Engineer: The target is a mammalian interleukin.

Target sequence: MWLLWAVLALAHSVGGPGPPSCPWEPFAGLVAVMEDLGSRNDGTLYTPDSLSVCPKEVLHCFVLELSVIGYEEGPLTGRTVNRLKRSLEQLATHLWGPRGGAASGPCPLCEGHPERPVPQFLAKLLELLQVACAGAHRAG

Starting minibinder: DDQLFEFARFLASYIAARMGKSVDPEEVGKEAKKKFEKYIKETGEDDEVKAVMKLVKIIKEIIKAQ

A model of the two together, with the target as the first chain:
Amino acid sequence: MWLLWAVLALAHSVGGPGPPSCPWEPFAGLVAVMEDLGSRNDGTLYTPDSLSVCPKEVLHCFVLELSVIGYEEGPLTGRTVNRLKRSLEQLATHLWGPRGGAASGPCPLCEGHPERPVPQFLAKLLELLQVACAGAHRAG
Amino acid sequence: DDQLFEFARFLASYIAARMGKSVDPEEVGKEAKKKFEKYIKETGEDDEVKAVMKLVKIIKEIIKAQ
Repeated sequence: MWLLWAVLALAHSVGGPGPPSCPWEPFAGLVAVMEDLGSRNDGTLYTPDSLSVCPKEVLHCFVLELSVIGYEEGPLTGRTVNRLKRSLEQLATHLWGPRGGAASGPCPLCEGHPERPVPQFLAKLLELLQVACAGAHRAG
Repeated sequence: DDQLFEFARFLASYIAARMGKSVDPEEVGKEAKKKFEKYIKETGEDDEVKAVMKLVKIIKEIIKAQ
């Protein structure tokens, strides 16, 4: 993943393309949650496949499903997940501004998205955030 | 400006919280960055996933030693 490349490039002090301009906290938060929950495979979550058409609505769907993880996993995980949720809201403001991220087409209800096991849900969220930040990096 | 430190600091904060440990994330992040940079310099590791997983492991060991 190119975000992880940025970490490696900084460690090597290379002069290649800089990292994306996105905040790092949501990525660190996701990596930490994925590391802890990556072996859990009971249950499924509604997992959007793209932010392109409905960026705010889809991100909201991810945040709702994160609340399910936080509720089911207990108070330590719940607090960690709440931090991650707030960092995702800050990332959304960074990516699209307070007025941006408008839908460009029909938006399914959150329950209209495919169900995926928790590790796949977390990996998809990480993928979509990296794609969104790569677009912001090229634009900027 | 020090994006590796910022990533490591946030990662340390999240990992410590999940482990139920009270740590100073800035101090853990500083130590983790130094150990990670040494690892990369000594091994030449260029696989992104392996590198991030090593950073996570380094942070977990630092927190456990607290």

Analyst: Every structure and binding effect discussed here is computed, not measured.

Engineer: Binder L11, in helix 1, rests against target A28, V31 and A32. Predict the consequence of L11->F for engagement.

Analyst: Predicted engagement is much weaker, with no reliable docked arrangement. Those small target side chains probably form a shallow patch that fits leucine but not a rigid ring.

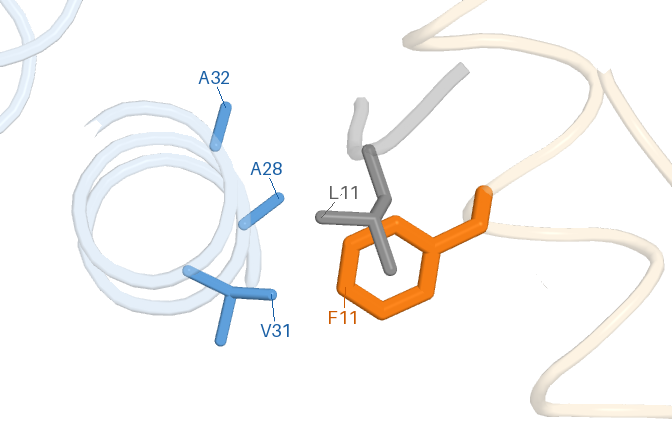
L11->F beside target A28, V31 and A32, with the old side chain gray, the new one orange and target residues blue. In every panel, a dashed line is a polar contact in that particular model; a bond that most other predictions lack is treated as absent in the text.

Engineer: Binder L4 contacts target A11, and M53, in helix 3, contacts target E35. What do L4->V and M53->T do to affinity?

Analyst: They sharply reduce predicted affinity, leaving the binder's placement uncertain. Both shorten the side chain and branch near the backbone, which may cost reach and helix stability.

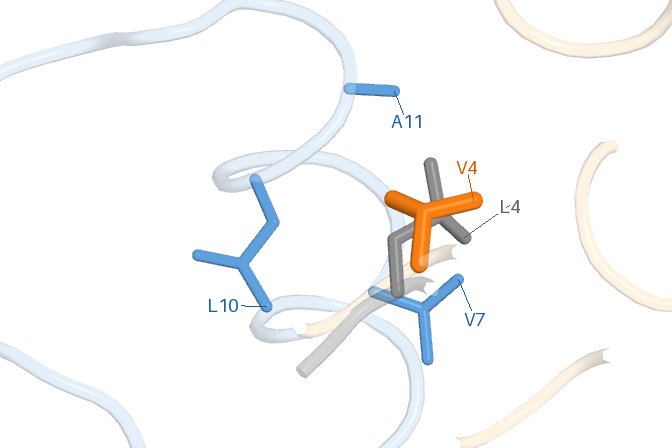
L4->V near target V7, L10 and A11, overlaid on the earlier pose.

Engineer: Binder F10 lies against target W24 and E25. True or false: F10->I strengthens binding.

Analyst: True, predicted binding improves, and I10 enters the working design. It keeps those neighbours and adds target A28, which binder Y14 now reaches too. The compact side chain may let helix 1 settle closer.

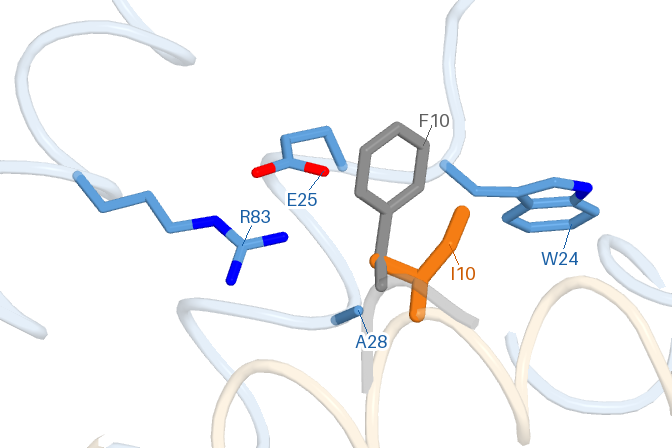
F10->I with target W24, E25, A28 and R83.

Engineer: Binder A17 grazes target L76, while V52, in helix 3, meets target L3 and V31. Characterise the outcome of A17->P with V52->Q.

Analyst: Predicted binding is severely impaired. The binder shifts, with Q52 against target L4 and V31. Proline could distort helix 1, and glutamine brings a polar group to a greasy surface; either may be responsible.

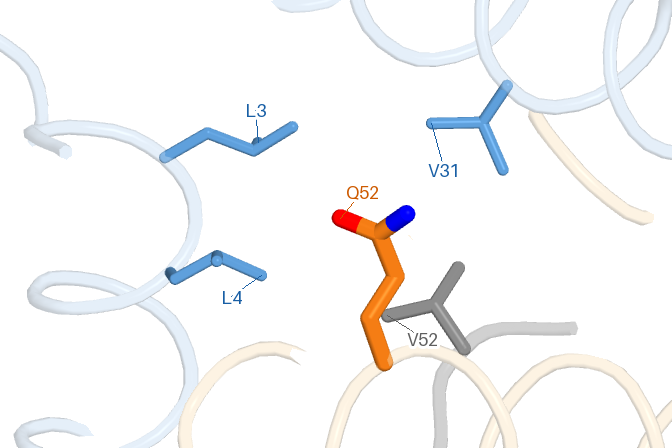
V52->Q with target L3, L4 and V31.

Engineer: Binder G20, in the loop after helix 1, skims target L76. Does G20->W compromise recognition?

Analyst: Yes, predicted recognition falls steeply, and no dependable complex emerges. The turn may need glycine's backbone freedom, or lack room for tryptophan.

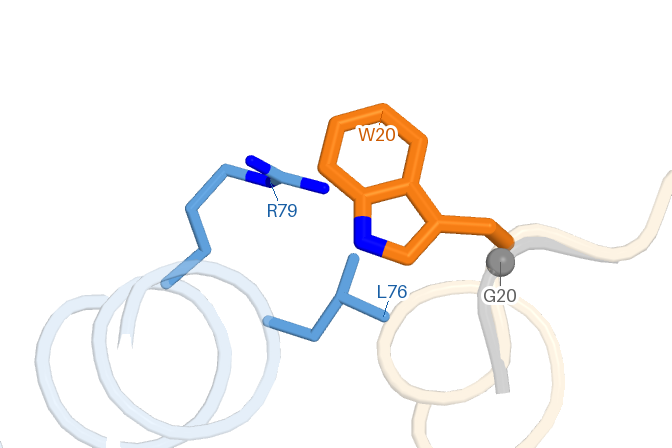
G20->W near target L76 and R79, overlaid on the earlier pose.

Engineer: Binder V52 still touches target L3 and V31. Predict the consequence of V52->L.

Analyst: Engagement is expected to be stronger, so the working design takes L52. The binder repositions, L52 retains V31, and binder E48 gains a hydrogen bond to target Q130. Leucine suits helices better than valine and may seat helix 3 more comfortably.

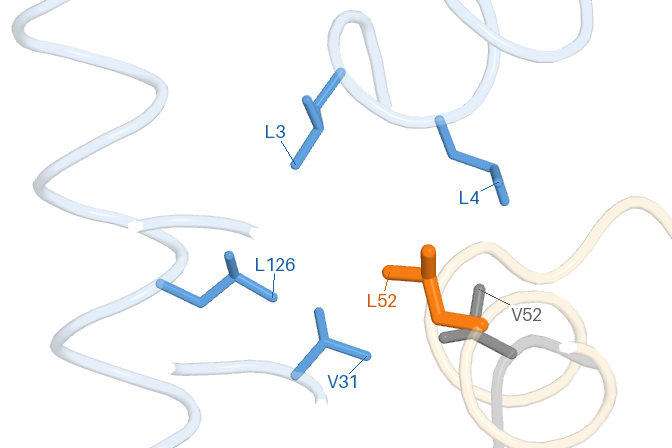
V52->L with target L3, L4, V31 and L126.

Engineer: Binder L4 now only brushes target L8, and loop residue D46 brushes target W5. What do L4->Y and D46->E do to affinity?

Analyst: They reduce predicted affinity. Y4 reaches target V7 and L10, while E46 hardly engages. Binder R18 loses its bonds to target A32 and E35, pairing with D36 instead, which might outweigh the added packing.

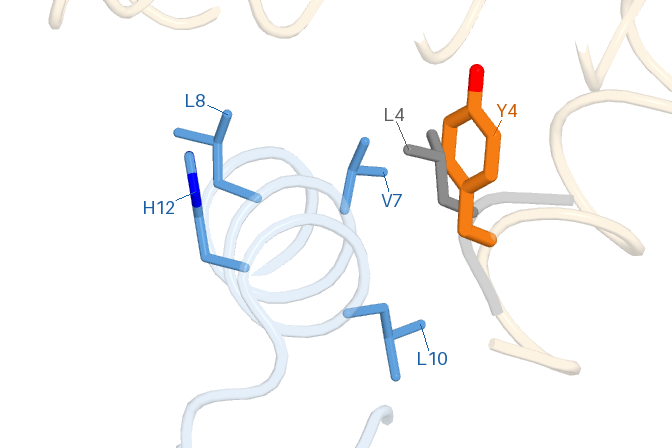
L4->Y with target V7, L8, L10 and H12.

Engineer: Binder L11 covers target A28, V31 and A32, while E48 touches target M1 and hydrogen-bonds to Q130. True or false: L11->Y with E48->Q strengthens binding.

Analyst: False; modelled binding gets much weaker. Y11 covers the same patch, but the binder shifts and Q48 trades the Q130 bond for target L4, W5 and L8. A ring at position 11 is again suspect, though the effects cannot be separated.

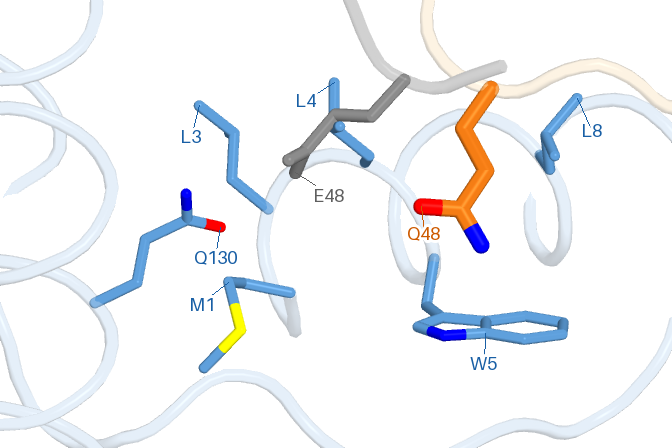
E48->Q with target M1, L3, L4, W5, L8 and Q130.

Engineer: Binder M19, in helix 1, and F36, in helix 2, have no lasting target contact. Characterise the outcome of M19->Y with F36->A.

Analyst: Predicted binding is impaired. Neither replacement engages the target, yet binder R18 again swaps partners. The effect may be indirect, perhaps through looser packing within the binder.

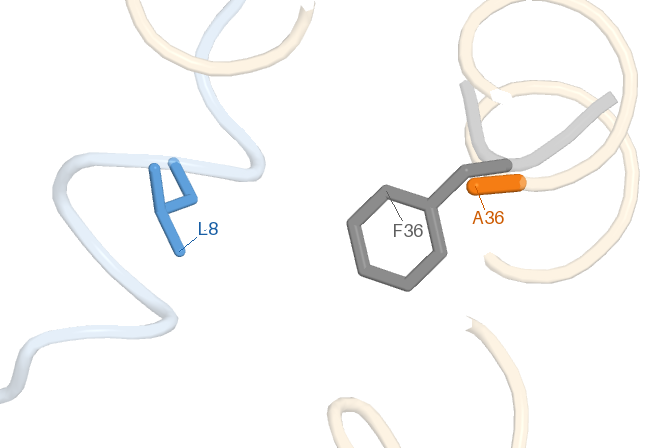
F36->A near target L8.

Engineer: Binder R18 hydrogen-bonds to the target's A32 backbone, forms a salt bridge with E35 and leans on D36. Does R18->L compromise recognition?

Analyst: Yes, heavily in the prediction, which finds no convincing placement. Leucine offers neither charge nor hydrogen bonds, so this acidic patch probably loses its anchor.

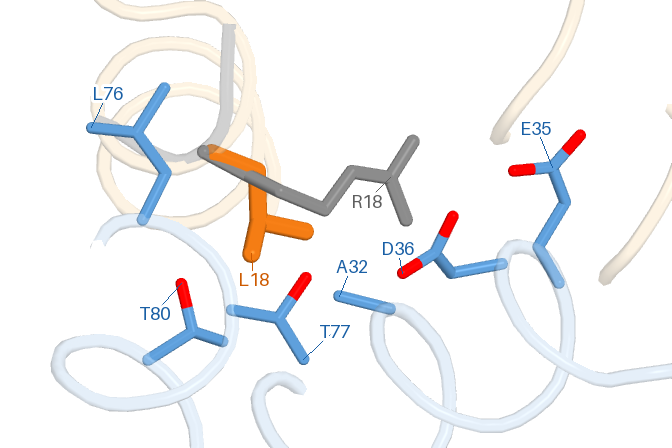
R18->L near target A32, E35 and D36, overlaid on the earlier pose.

Engineer: Binder E6, in helix 1, makes only glancing contact with target W24. Predict the consequence of E6->L.

Analyst: Predicted engagement is far weaker. L6 is just as peripheral, and binder R18 even gains a salt bridge with target D36. The contacts don't explain the drop.

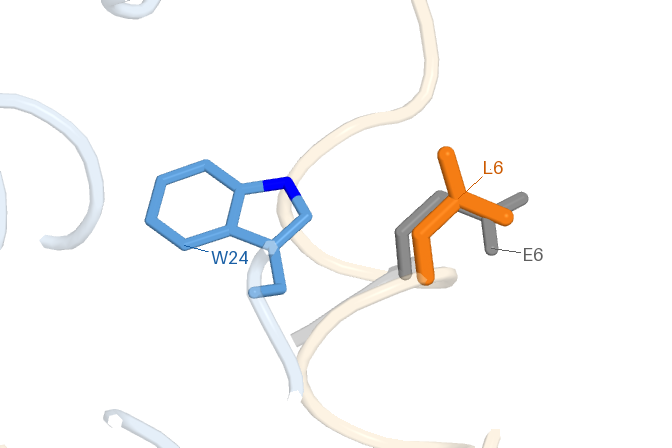
E6->L beside target W24.

Engineer: Binder loop residue E45 grazes target W5, and E48 meets target M1 and Q130. What do E45->K and E48->K do to affinity?

Analyst: They greatly reduce predicted affinity. Neither lysine holds a target contact. Losing E48's hydrogen bond is a plausible cause, although both charges reverse together.

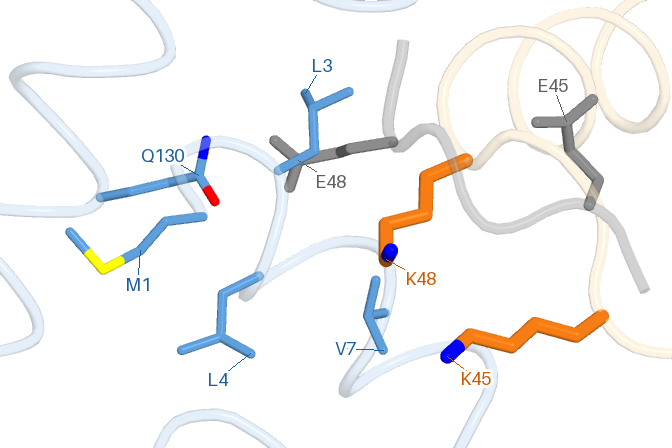
E45->K and E48->K near target M1, L3, L4, V7 and Q130.

Engineer: Binder I10 nestles against target W24, E25 and A28. True or false: I10->M strengthens binding.

Analyst: False; computed binding is far weaker, with no trustworthy docking. Since isoleucine also beats phenylalanine, this site seems to prefer a compact, branched shape over hydrophobicity alone.

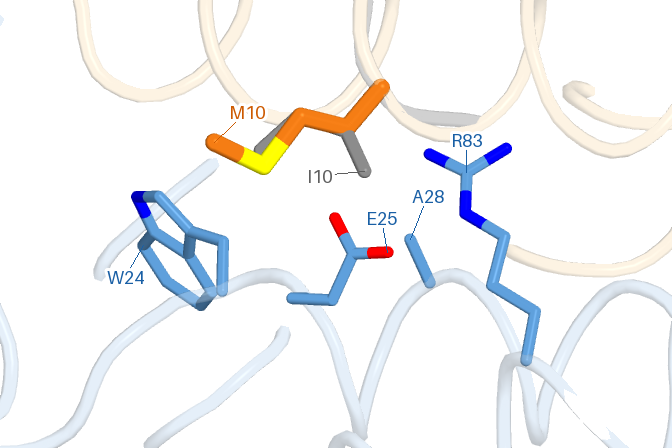
I10->M near target W24, E25, A28 and R83, overlaid on the earlier pose.

Engineer: Binder E45 lightly touches target W5, and V56, in helix 3, rests on target E35. Characterise the outcome of E45->V with V56->A.

Analyst: Predicted binding improves, and both join the working design. The replacements keep the same neighbours, while binder M53 gains target V31 and binder K57 gains E35. Alanine may let helix 3 approach more closely, but V45 could contribute too.

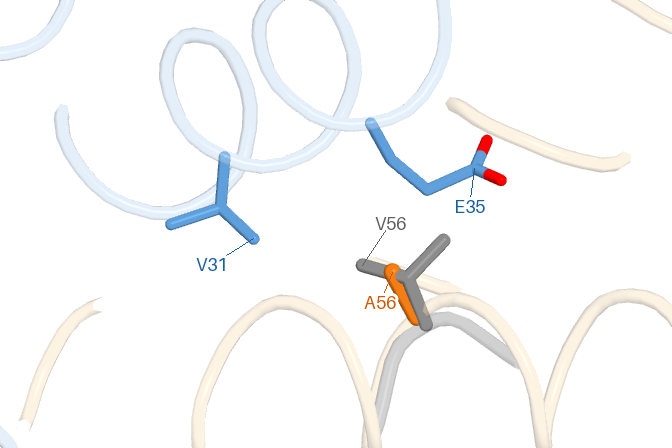
V56->A with target V31 and E35.

Engineer: Binder E37, in helix 2, skims target H12. E48 now lies along target L3, L4 and W5, hydrogen-bonding to the L4 and W5 backbone and to Q130. Do E37->W and E48->Y compromise recognition?

Analyst: Yes, predicted recognition suffers badly. W37 gains packing with target A11 and H12, but Y48 makes only faint contact. The new packing probably cannot repay the lost hydrogen bonds.

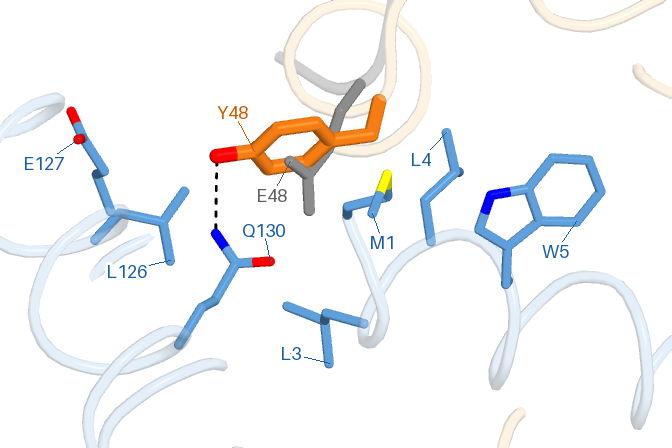
E48->Y with target M1, L3, L4, W5, L126 and Q130.

Engineer: Binder L52 sits against target L4 and V31. Predict the consequence of L52->N.

Analyst: Expected engagement is much weaker. N52 keeps only V31, and binder E48 also lets go of target L4. As with the glutamine variant, a polar amide appears ill-suited to this hydrophobic spot.

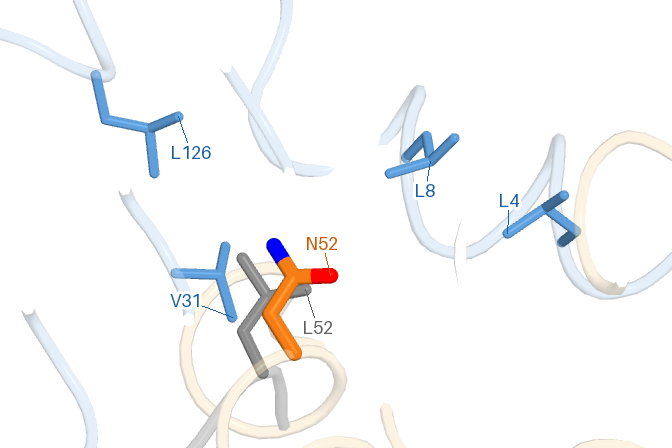
L52->N with target L4, L8, V31 and L126.

Engineer: Binder Y14 hydrogen-bonds to target E25 and spans A28, G29, A32, T80 and R83. Binder K60 forms a salt bridge with target E35. What do Y14->H and K60->N do to affinity?

Analyst: They lower predicted affinity. H14 hydrogen-bonds to E25 and R83 but misses T80, and N60 scarcely reaches E35. The smaller ring, the lost charge or both could matter.

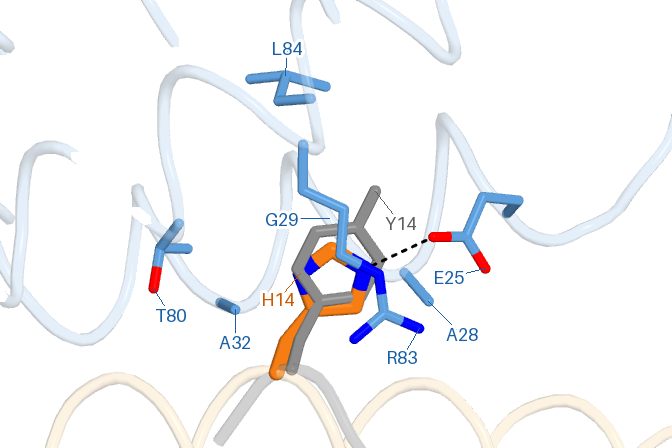
Y14->H with target E25, A28, G29, A32, T80 and R83.

Engineer: Binder D46, in the loop before helix 3, now has no persistent target contact. True or false: D46->I strengthens binding.

Analyst: False; predicted binding is essentially unchanged, so D46 stays. I46 does reach target W5, but contact at this edge apparently adds little.

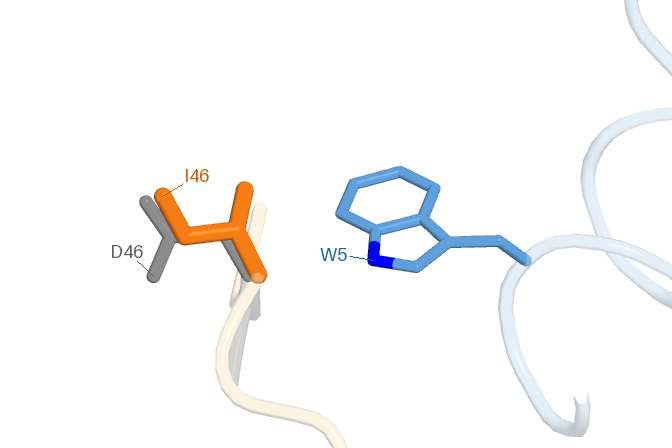
D46->I beside target W5.

Engineer: Binder S13, in helix 1, hydrogen-bonds to target R83. Characterise the outcome of S13->Y.

Analyst: Predicted binding is greatly impaired, and the binder has no well-defined position. Tyrosine probably crowds a space where serine's small hydroxyl fits.

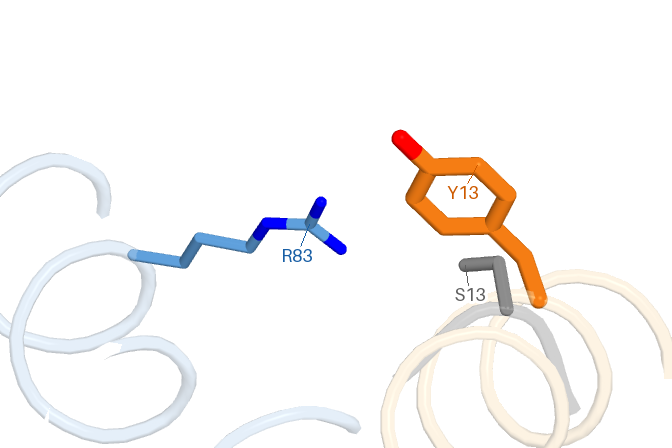
S13->Y near target R83, overlaid on the earlier pose.

Engineer: Which design comes out best overall?

Analyst: The one carrying F10->I, E45->V, V52->L and V56->A. It is predicted to bind far better than the start, with a confidently modelled interface.

Final sequence: DDQLFEFARILASYIAARMGKSVDPEEVGKEAKKKFEKYIKETGVDDEVKALMKLAKIIKEIIKAQ

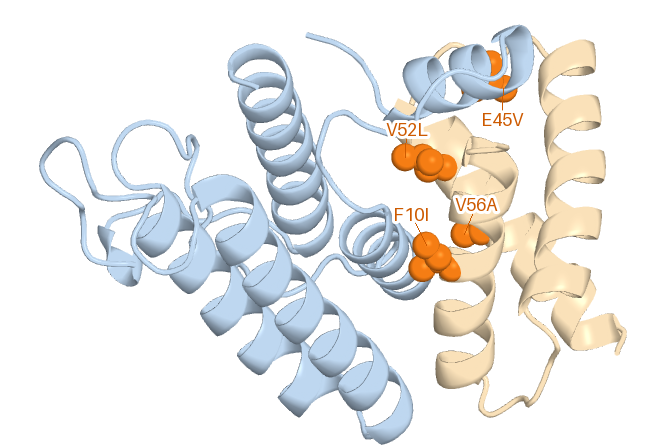
The final complex, with the target pale blue, the binder pale orange and side chains that differ from the start as orange spheres.

Engineer: What does this target want from a binder?

Analyst: On helix 1, the predictions favor closely fitting hydrophobic side chains: I10 against target W24 and A28, and L11 against A28, V31 and A32. Binder F7 packs alongside, though no variant tests it. Polar contacts complete that face, with small S13 at target R83, Y14 at target E25, and positively charged R18 at target E35 and D36.

On helix 3, they favor E48 for hydrogen bonds to the target's N-terminal backbone and Q130, and nonpolar L52 against target L4 and V31. Small A56 and positive K60 appear to suit target E35, although the evidence for these and for E48 comes from paired substitutions.

They disfavor rings at binder positions 11 and 13, methionine at 10, polar amides at 52, tryptophan in place of G20, and removing R18's charge. Extra hydrophobicity at the margins brings no predicted gain by itself: it is neutral at 46 and very costly at 6.